Interviewer: A phenylalanine sits on a strand at the heart of this site on bacterial coenzyme PQQ synthesis protein D (PqqD).

The target sequence is: MALFRSPPKKPTQPDRARARREFLALRPARNPRIEWSEIEGKAILQIPRANSWKVKIINVFFPVPEDKKVVLDAIGSHVWTRCDGANRIEDLSRELQREYKLGAREAELSLQQFFKDLGRRGYIGFAVEKKSVGT

The starting minibinder, 67 residues long, is: GEAFLYFDLDKFKSIEDAEKEVRKLVKKAKELGIDTIYAFFRTKNPERFNRAPVVIPLIKKVIKELN

Backbone model:
Amino acid sequence: MALFRSPPKKPTQPDRARARREFLALRPARNPRIEWSEIEGKAILQIPRANSWKVKIINVFFPVPEDKKVVLDAIGSHVWTRCDGANRIEDLSRELQREYKLGAREAELSLQQFFKDLGRRGYIGFAVEKKSVGT
Amino acid sequence: GEAFLYFDLDKFKSIEDAEKEVRKLVKKAKELGIDTIYAFFRTKNPERFNRAPVVIPLIKKVIKELN
Repeated sequence: MALFRSPPKKPTQPDRARARREFLALRPARNPRIEWSEIEGKAILQIPRANSWKVKIINVFFPVPEDKKVVLDAIGSHVWTRCDGANRIEDLSRELQREYKLGAREAELSLQQFFKDLGRRGYIGFAVEKKSVGT
Repeated sequence: GEAFLYFDLDKFKSIEDAEKEVRKLVKKAKELGIDTIYAFFRTKNPERFNRAPVVIPLIKKVIKELN
């Protein structure tokens, strides 16, 4: 059984509009377990290996290759540094349009691809605040 | 406090399975007094990442129900 109900029909125009609004309202956040640095305007991500405790011991006494490095391009680096759990994707879209002279559609599609690529690998997640019922 | 919840999208077979996992994790976060939840997703199949937008509303729903 699929995780979600199979779509028996193609999504309608209102369904796509709702999905777009929900995407733009997301607040992306960097995975805190991924160390990174910025060199010459580009973010360089250090992606840990699956069995890092063994690699850590070997690295102390015997040289081994580093964890995987991912180098982001200029636009990706801008977006990555802004993923702080507070900025919405809509805010990032406006920044890309302004800073890189992108059209609105172009900026939005770039962000969709960016978050699909990094999101499915766990490099980027999304903030969900616990709502307080104060009394 | 902050909680970083990691969801393996390859392990959920249905929306009911996803909701069960979310309830377990959110209940634990509530027991620990956590104010903010960050949801991270992982999948070996890029097509399964379409499940992530469904999980986030489930988290919000469960938070409301447990408050």

How do they meet?

Designer: The binder's second strand pairs with the target backbone at Gly122, Val128 and that phenylalanine, Phe126, while its second helix covers neighbouring side chains. Every structure and binding change here comes from a computer model's assessment of predicted interfaces, not from measurement.

Interviewer: What does p.Lys13Asp + p.Arg51Tyr do to the binder?

Designer: It is expected to be a weaker binder, so the starting design remains the parent, our running best. Loop position 13 grazes target Phe4 instead of Met1, and helix position 51 still meets target Phe4. Elsewhere, binder Tyr6 and Thr43 lose their packing on target Asn31 and Arg120.

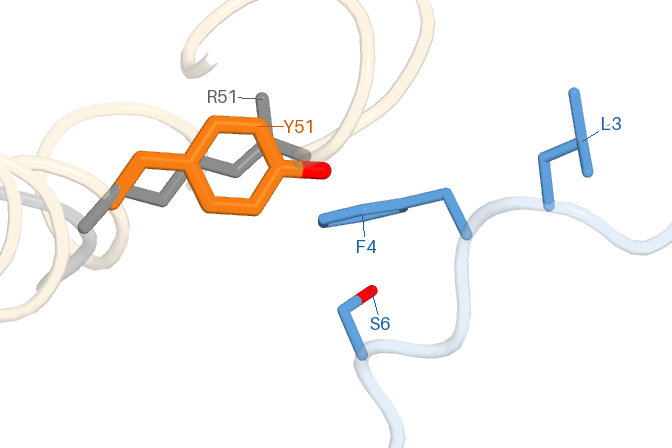
The p.Arg51Tyr mutation is shown with the old side chain gray, the new one orange, and target Leu3, Phe4 and Ser6 blue. In every panel, a dashed line is a polar contact in that particular model; the text goes by what most predictions agree on, which may be fewer bonds.

Interviewer: And p.Phe40Thr + p.Pro46Lys?

Designer: Expect a much weaker binder, with no reliable placement. In the parent, strand residue Phe40 lies against target Arg30, Asn31, Pro32, Ile124 and Gly125, and helix residue Pro46 against target Arg120. Threonine may cover too little, and lysine may repel the arginine.

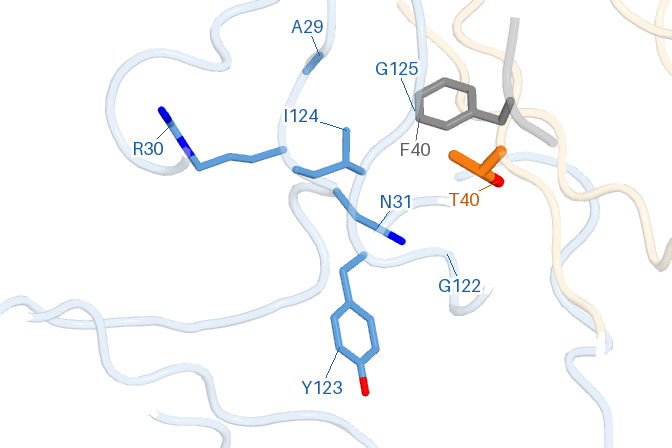
Here p.Phe40Thr appears beside target Arg30, Asn31, Ile124 and Gly125.

Interviewer: What about p.Phe4Lys + p.Glu16Val?

Designer: This variant is expected to be a far weaker binder, and its pose is uncertain. The parent's first-strand Phe4 rests on target Pro32, while its first-helix Glu16 only brushes target Met1. Losing a ring against proline could matter, but neither mutation is isolated.

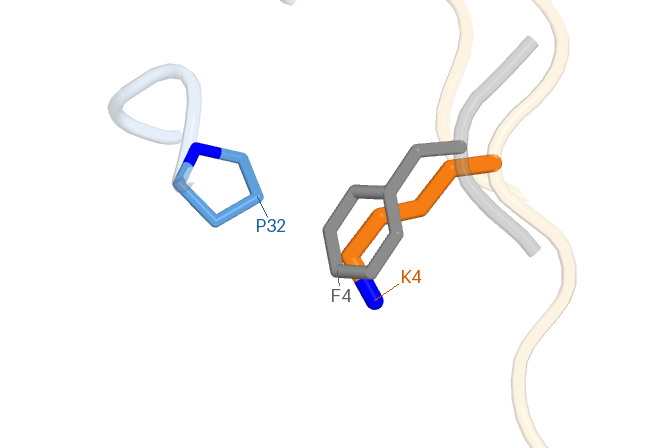
The close-up shows p.Phe4Lys with target Pro32.

Interviewer: How does p.Lys13Arg + p.Phe49Arg fare?

Designer: A much weaker binder is expected, without a dependable pose. Binder Lys13 hardly reaches the target, but Phe49, on the second helix, nestles against target Lys116, Gly119 and Arg120. Arginine there would bring positive charge to an already positive helix.

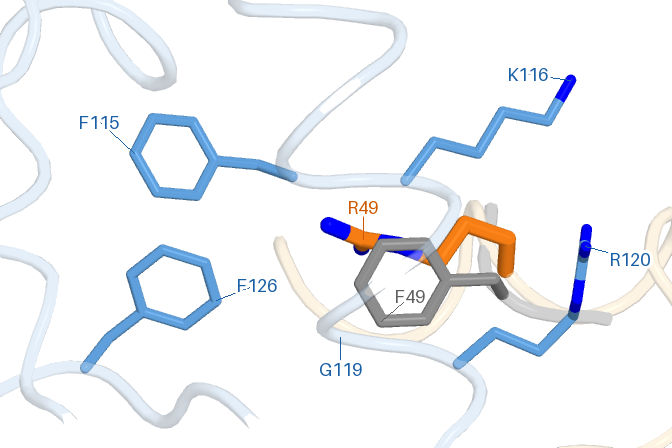
Target Lys116, Gly119 and Arg120 surround p.Phe49Arg.

Interviewer: And p.Phe40Gln + p.Asn67Thr?

Designer: It too is expected to be a far weaker binder, and cannot be placed confidently. The parent's terminal Asn67 has no steady contact, so I suspect the exchange of Phe40's broad ring for a polar amide.

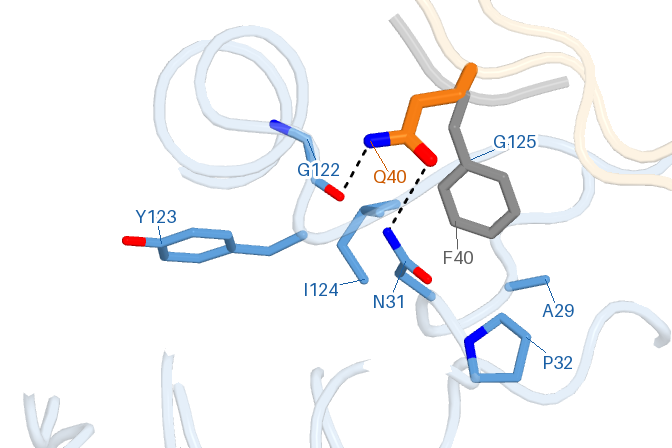
This view shows p.Phe40Gln near target Asn31, Pro32 and Ile124.

Interviewer: What happens with p.Phe40Gln + p.Phe49Leu?

Designer: Again the expectation is a much weaker binder with an unresolved pose. It gives up the rings facing both target Gly125 and target Gly119, and smaller replacements may fit these surfaces poorly.

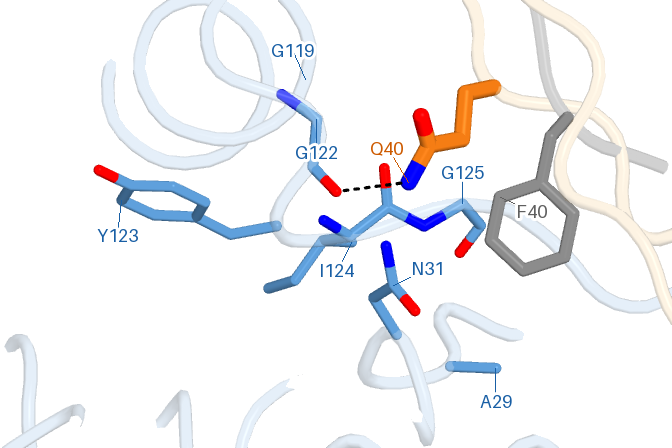
Target Asn31, Gly119 and Gly125 accompany p.Phe40Gln.

Interviewer: What about p.Phe49Trp?

Designer: That is expected to be a stronger binder, and becomes the parent. Binder Trp49 keeps target Lys116, Gly119 and Arg120 and also reaches Phe126. The larger ring plausibly bridges the target's helix and strand, outweighing lost packing of binder Tyr6 and Phe40 on target Asn31 and Pro32.

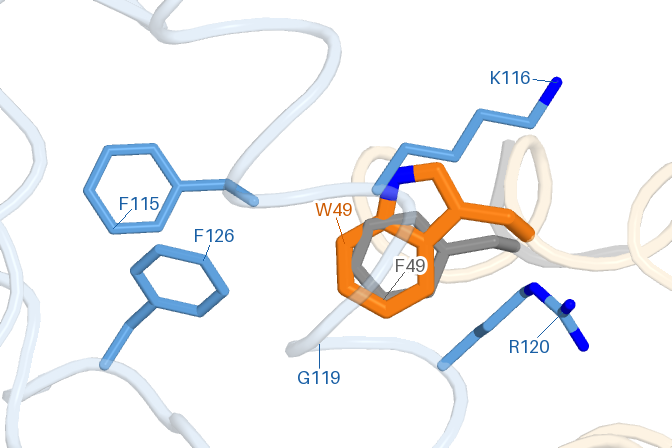
Here p.Phe49Trp sits among target Lys116, Gly119, Arg120 and Phe126.

Interviewer: And p.Ser14Pro + p.Tyr38Trp?

Designer: A far weaker binder is expected, with no trustworthy arrangement. The parent's Ser14 skims target Leu3 and Phe4, and its Tyr38 lies over target Ala29 and Ala127. Proline might distort the binder's loop, or tryptophan might crowd the paired strands.

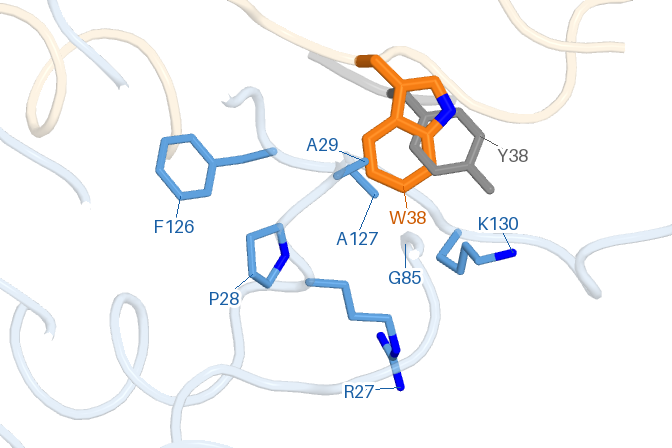
The p.Tyr38Trp mutation is drawn with target Ala29, Phe126 and Ala127.

Interviewer: How about p.Ile15Val + p.Trp49Phe?

Designer: This is expected to be a weaker binder. The contacts don't explain it: Phe49 keeps the same partners, binder Val15 and Val54 settle on target Leu3, and binder Phe40 regains target Pro32. The earlier single mutation suggests that losing tryptophan is the cost.

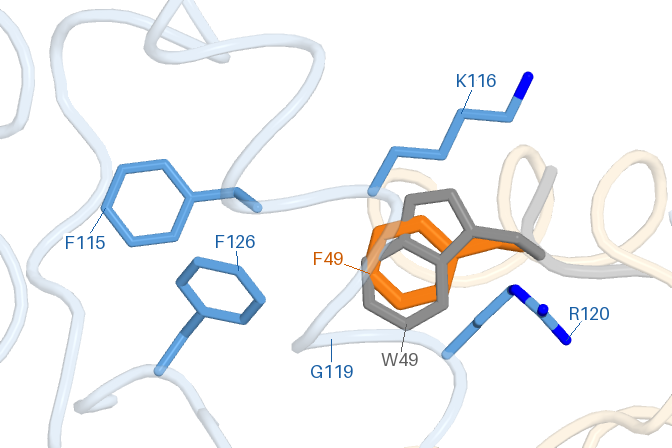
Target Lys116, Arg120 and Phe126 frame p.Trp49Phe.

Interviewer: What does p.Tyr6Glu do?

Designer: Predicted binding is about unchanged, and the parent stays. This first-strand position trades packing on target Arg33 for a salt bridge with it, apparently an even exchange.

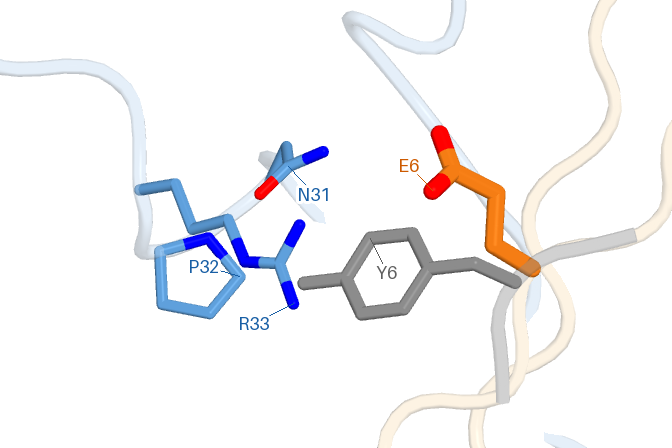
Here p.Tyr6Glu appears with target Asn31, Pro32 and Arg33.

Interviewer: And p.Arg51Tyr alone?

Designer: A weaker binder is expected. Binder Arg51 lies against target Phe4, whereas tyrosine finds no lasting contact. A flexible, positively charged side chain may suit that aromatic ring better.

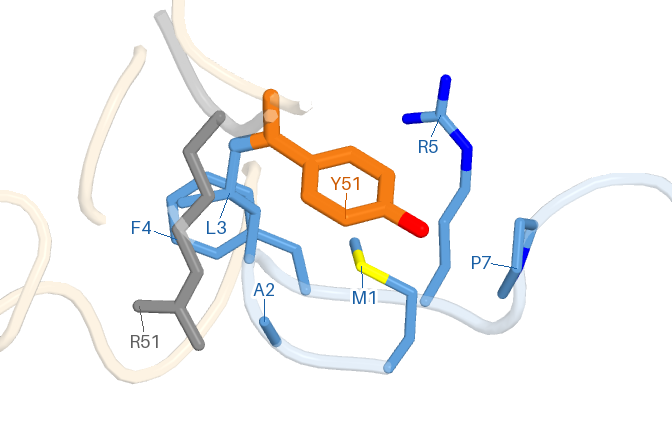
The view shows p.Arg51Tyr near target Leu3, Phe4 and Arg5.

Interviewer: What about p.Phe12Leu + p.Ile15Val?

Designer: The pair is expected to make a stronger binder, and both carry forward. Loop residue Leu12 keeps the contact with target Phe4, and first-helix Val15 now joins it, where isoleucine only grazed target Leu3. Smaller hydrophobic side chains may accommodate the ring better, though neither earns separate credit.

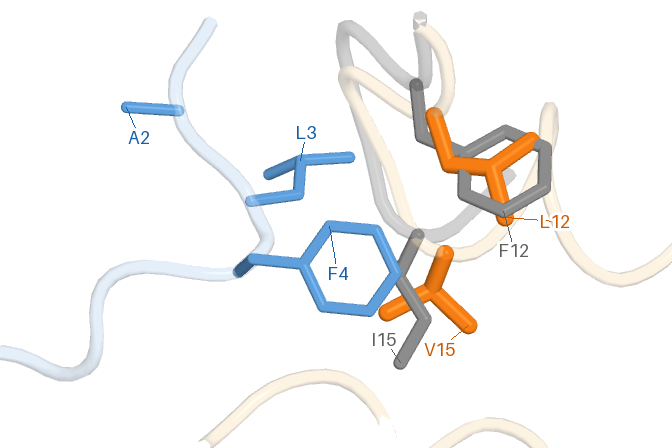
Both p.Phe12Leu and p.Ile15Val are shown with target Ala2, Leu3 and Phe4.

Interviewer: And p.Arg51Tyr on this parent?

Designer: Here it is expected to be a much weaker binder. Tyr51 does touch target Phe4, but binder Val54 loses its contact with that ring. Tyrosine fares worse whether or not it reaches Phe4, suggesting that arginine offers more than simple contact.

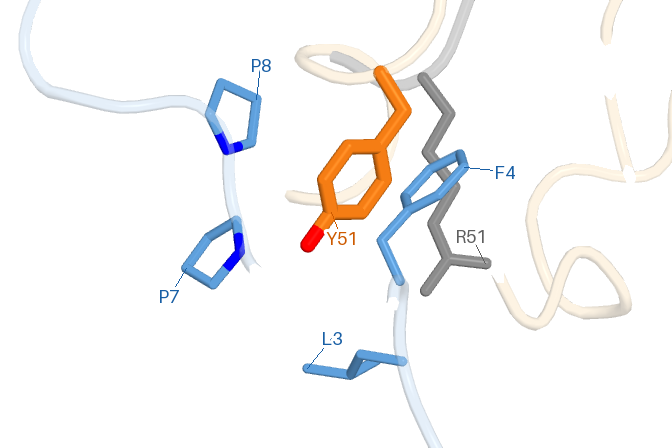
Target Leu3, Phe4, Pro7 and Pro8 are drawn around p.Arg51Tyr.

Interviewer: How does p.Ala39Leu + p.Arg42Lys fare?

Designer: Expect a far weaker binder. Both lie on the pairing strand. Leu39 keeps the backbone hydrogen bond to target Phe126 and adds packing on Val128, while position 42 still skims target Arg120. Despite other gains, binder Ile37 loses its backbone bond to target Glu129, and binder Thr43 and Lys60 lose packing on target Arg120 and Val128. Leucine's bulk may shift the strand.

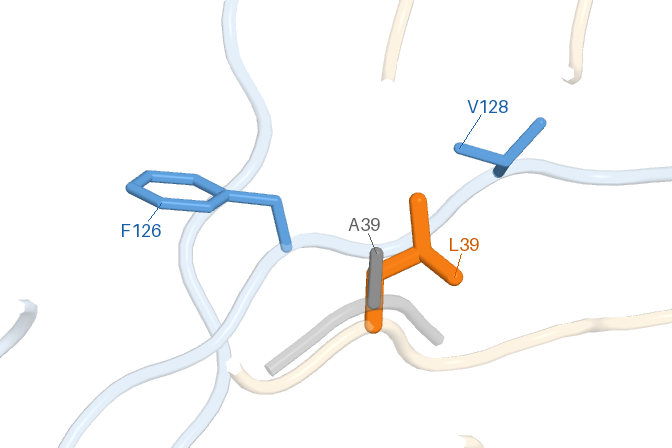
Here p.Ala39Leu appears beside target Phe126 and Val128.

Interviewer: And p.Thr36Asn + p.Lys44Glu?

Designer: This variant is expected to be a stronger binder and becomes the parent. Where Thr36 only brushed the target, strand residue Asn36 hydrogen-bonds to the backbone of target Lys131. Loop position 44 still scarcely meets target Arg120, though glutamate may complement its charge. Binder Leu25, Ile37 and Phe41 gain packing on target Asn59, Glu129 and Phe126, while binder Leu12 leaves target Phe4. Either mutation could be responsible.

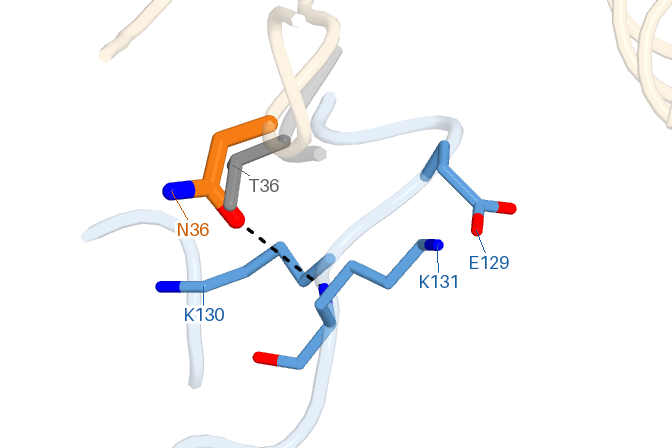
The p.Thr36Asn mutation is shown with target Glu129, Lys130 and Lys131.

Interviewer: What about p.Tyr6Glu + p.Pro53Phe?

Designer: A stronger binder is expected, and both mutations are kept. Position 6 exchanges packing on target Phe61 for a salt bridge with target Arg33. In the second helix, Pro53 had no steady partner, but Phe53 reaches target Phe23 and Leu26. Binder Lys30, Ile63 and Asn67 also engage target Glu129, while binder Leu25 and Phe41 lose their recent packing. Since glutamate alone was neutral, the new hydrophobic contact seems the likelier cause, although that comparison had a different parent.

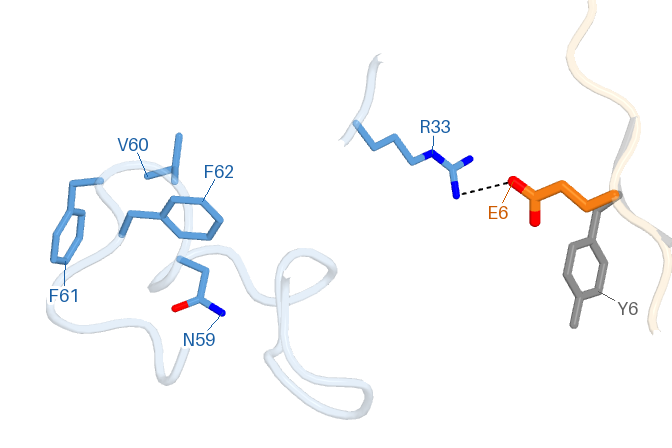
Target Arg33, Asn59 and Phe61 appear with p.Tyr6Glu.

Interviewer: Which design comes out best overall?

Designer: That one, which is expected to be a far stronger binder than the start and has a confidently predicted interface. It carries p.Tyr6Glu + p.Phe12Leu + p.Ile15Val + p.Thr36Asn + p.Lys44Glu + p.Phe49Trp + p.Pro53Phe.

Its sequence is: GEAFLEFDLDKLKSVEDAEKEVRKLVKKAKELGIDNIYAFFRTENPERWNRAFVVIPLIKKVIKELN

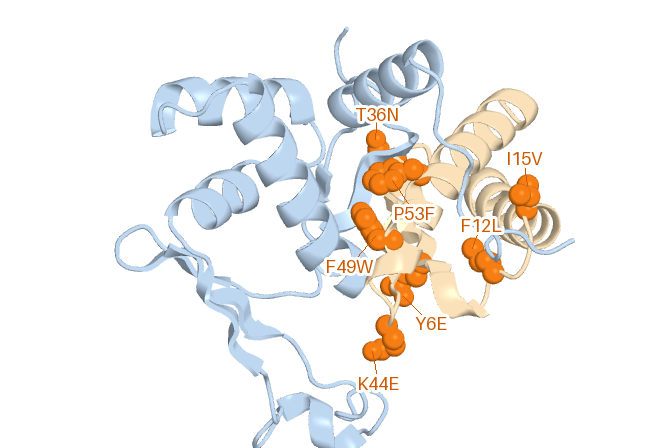
The whole final complex shows the target in pale blue and the binder in pale orange, with side chains that differ from the start as orange spheres.

Interviewer: So what does this target want from a binder?

Designer: The predictions favor backbone pairing from binder positions 37 to 43, along the target stretch from Arg120 to Glu129, with a small Ala39 between aromatic Tyr38 and Phe40. Around that strand, they favor hydrophobic cover: binder Trp49 across target Gly119 and Phe126, binder Phe53 on target Phe23 and Leu26, and binder Phe4 on target Pro32. At the rim, they favor binder Arg51 beside target Phe4, along with the binder pairs Leu12 with Val15 and Asn36 with Glu44. The preferences for Trp49 and Arg51 rest on single mutations; the others are inferred from pairs.

They disfavor tyrosine at binder position 51 and, less certainly, polar residues at 40, positive charge at 4, 46 or 49, and extra bulk at 38 or 39. An added contact or salt bridge does not by itself mean stronger predicted binding, especially if the strand pairing is disturbed.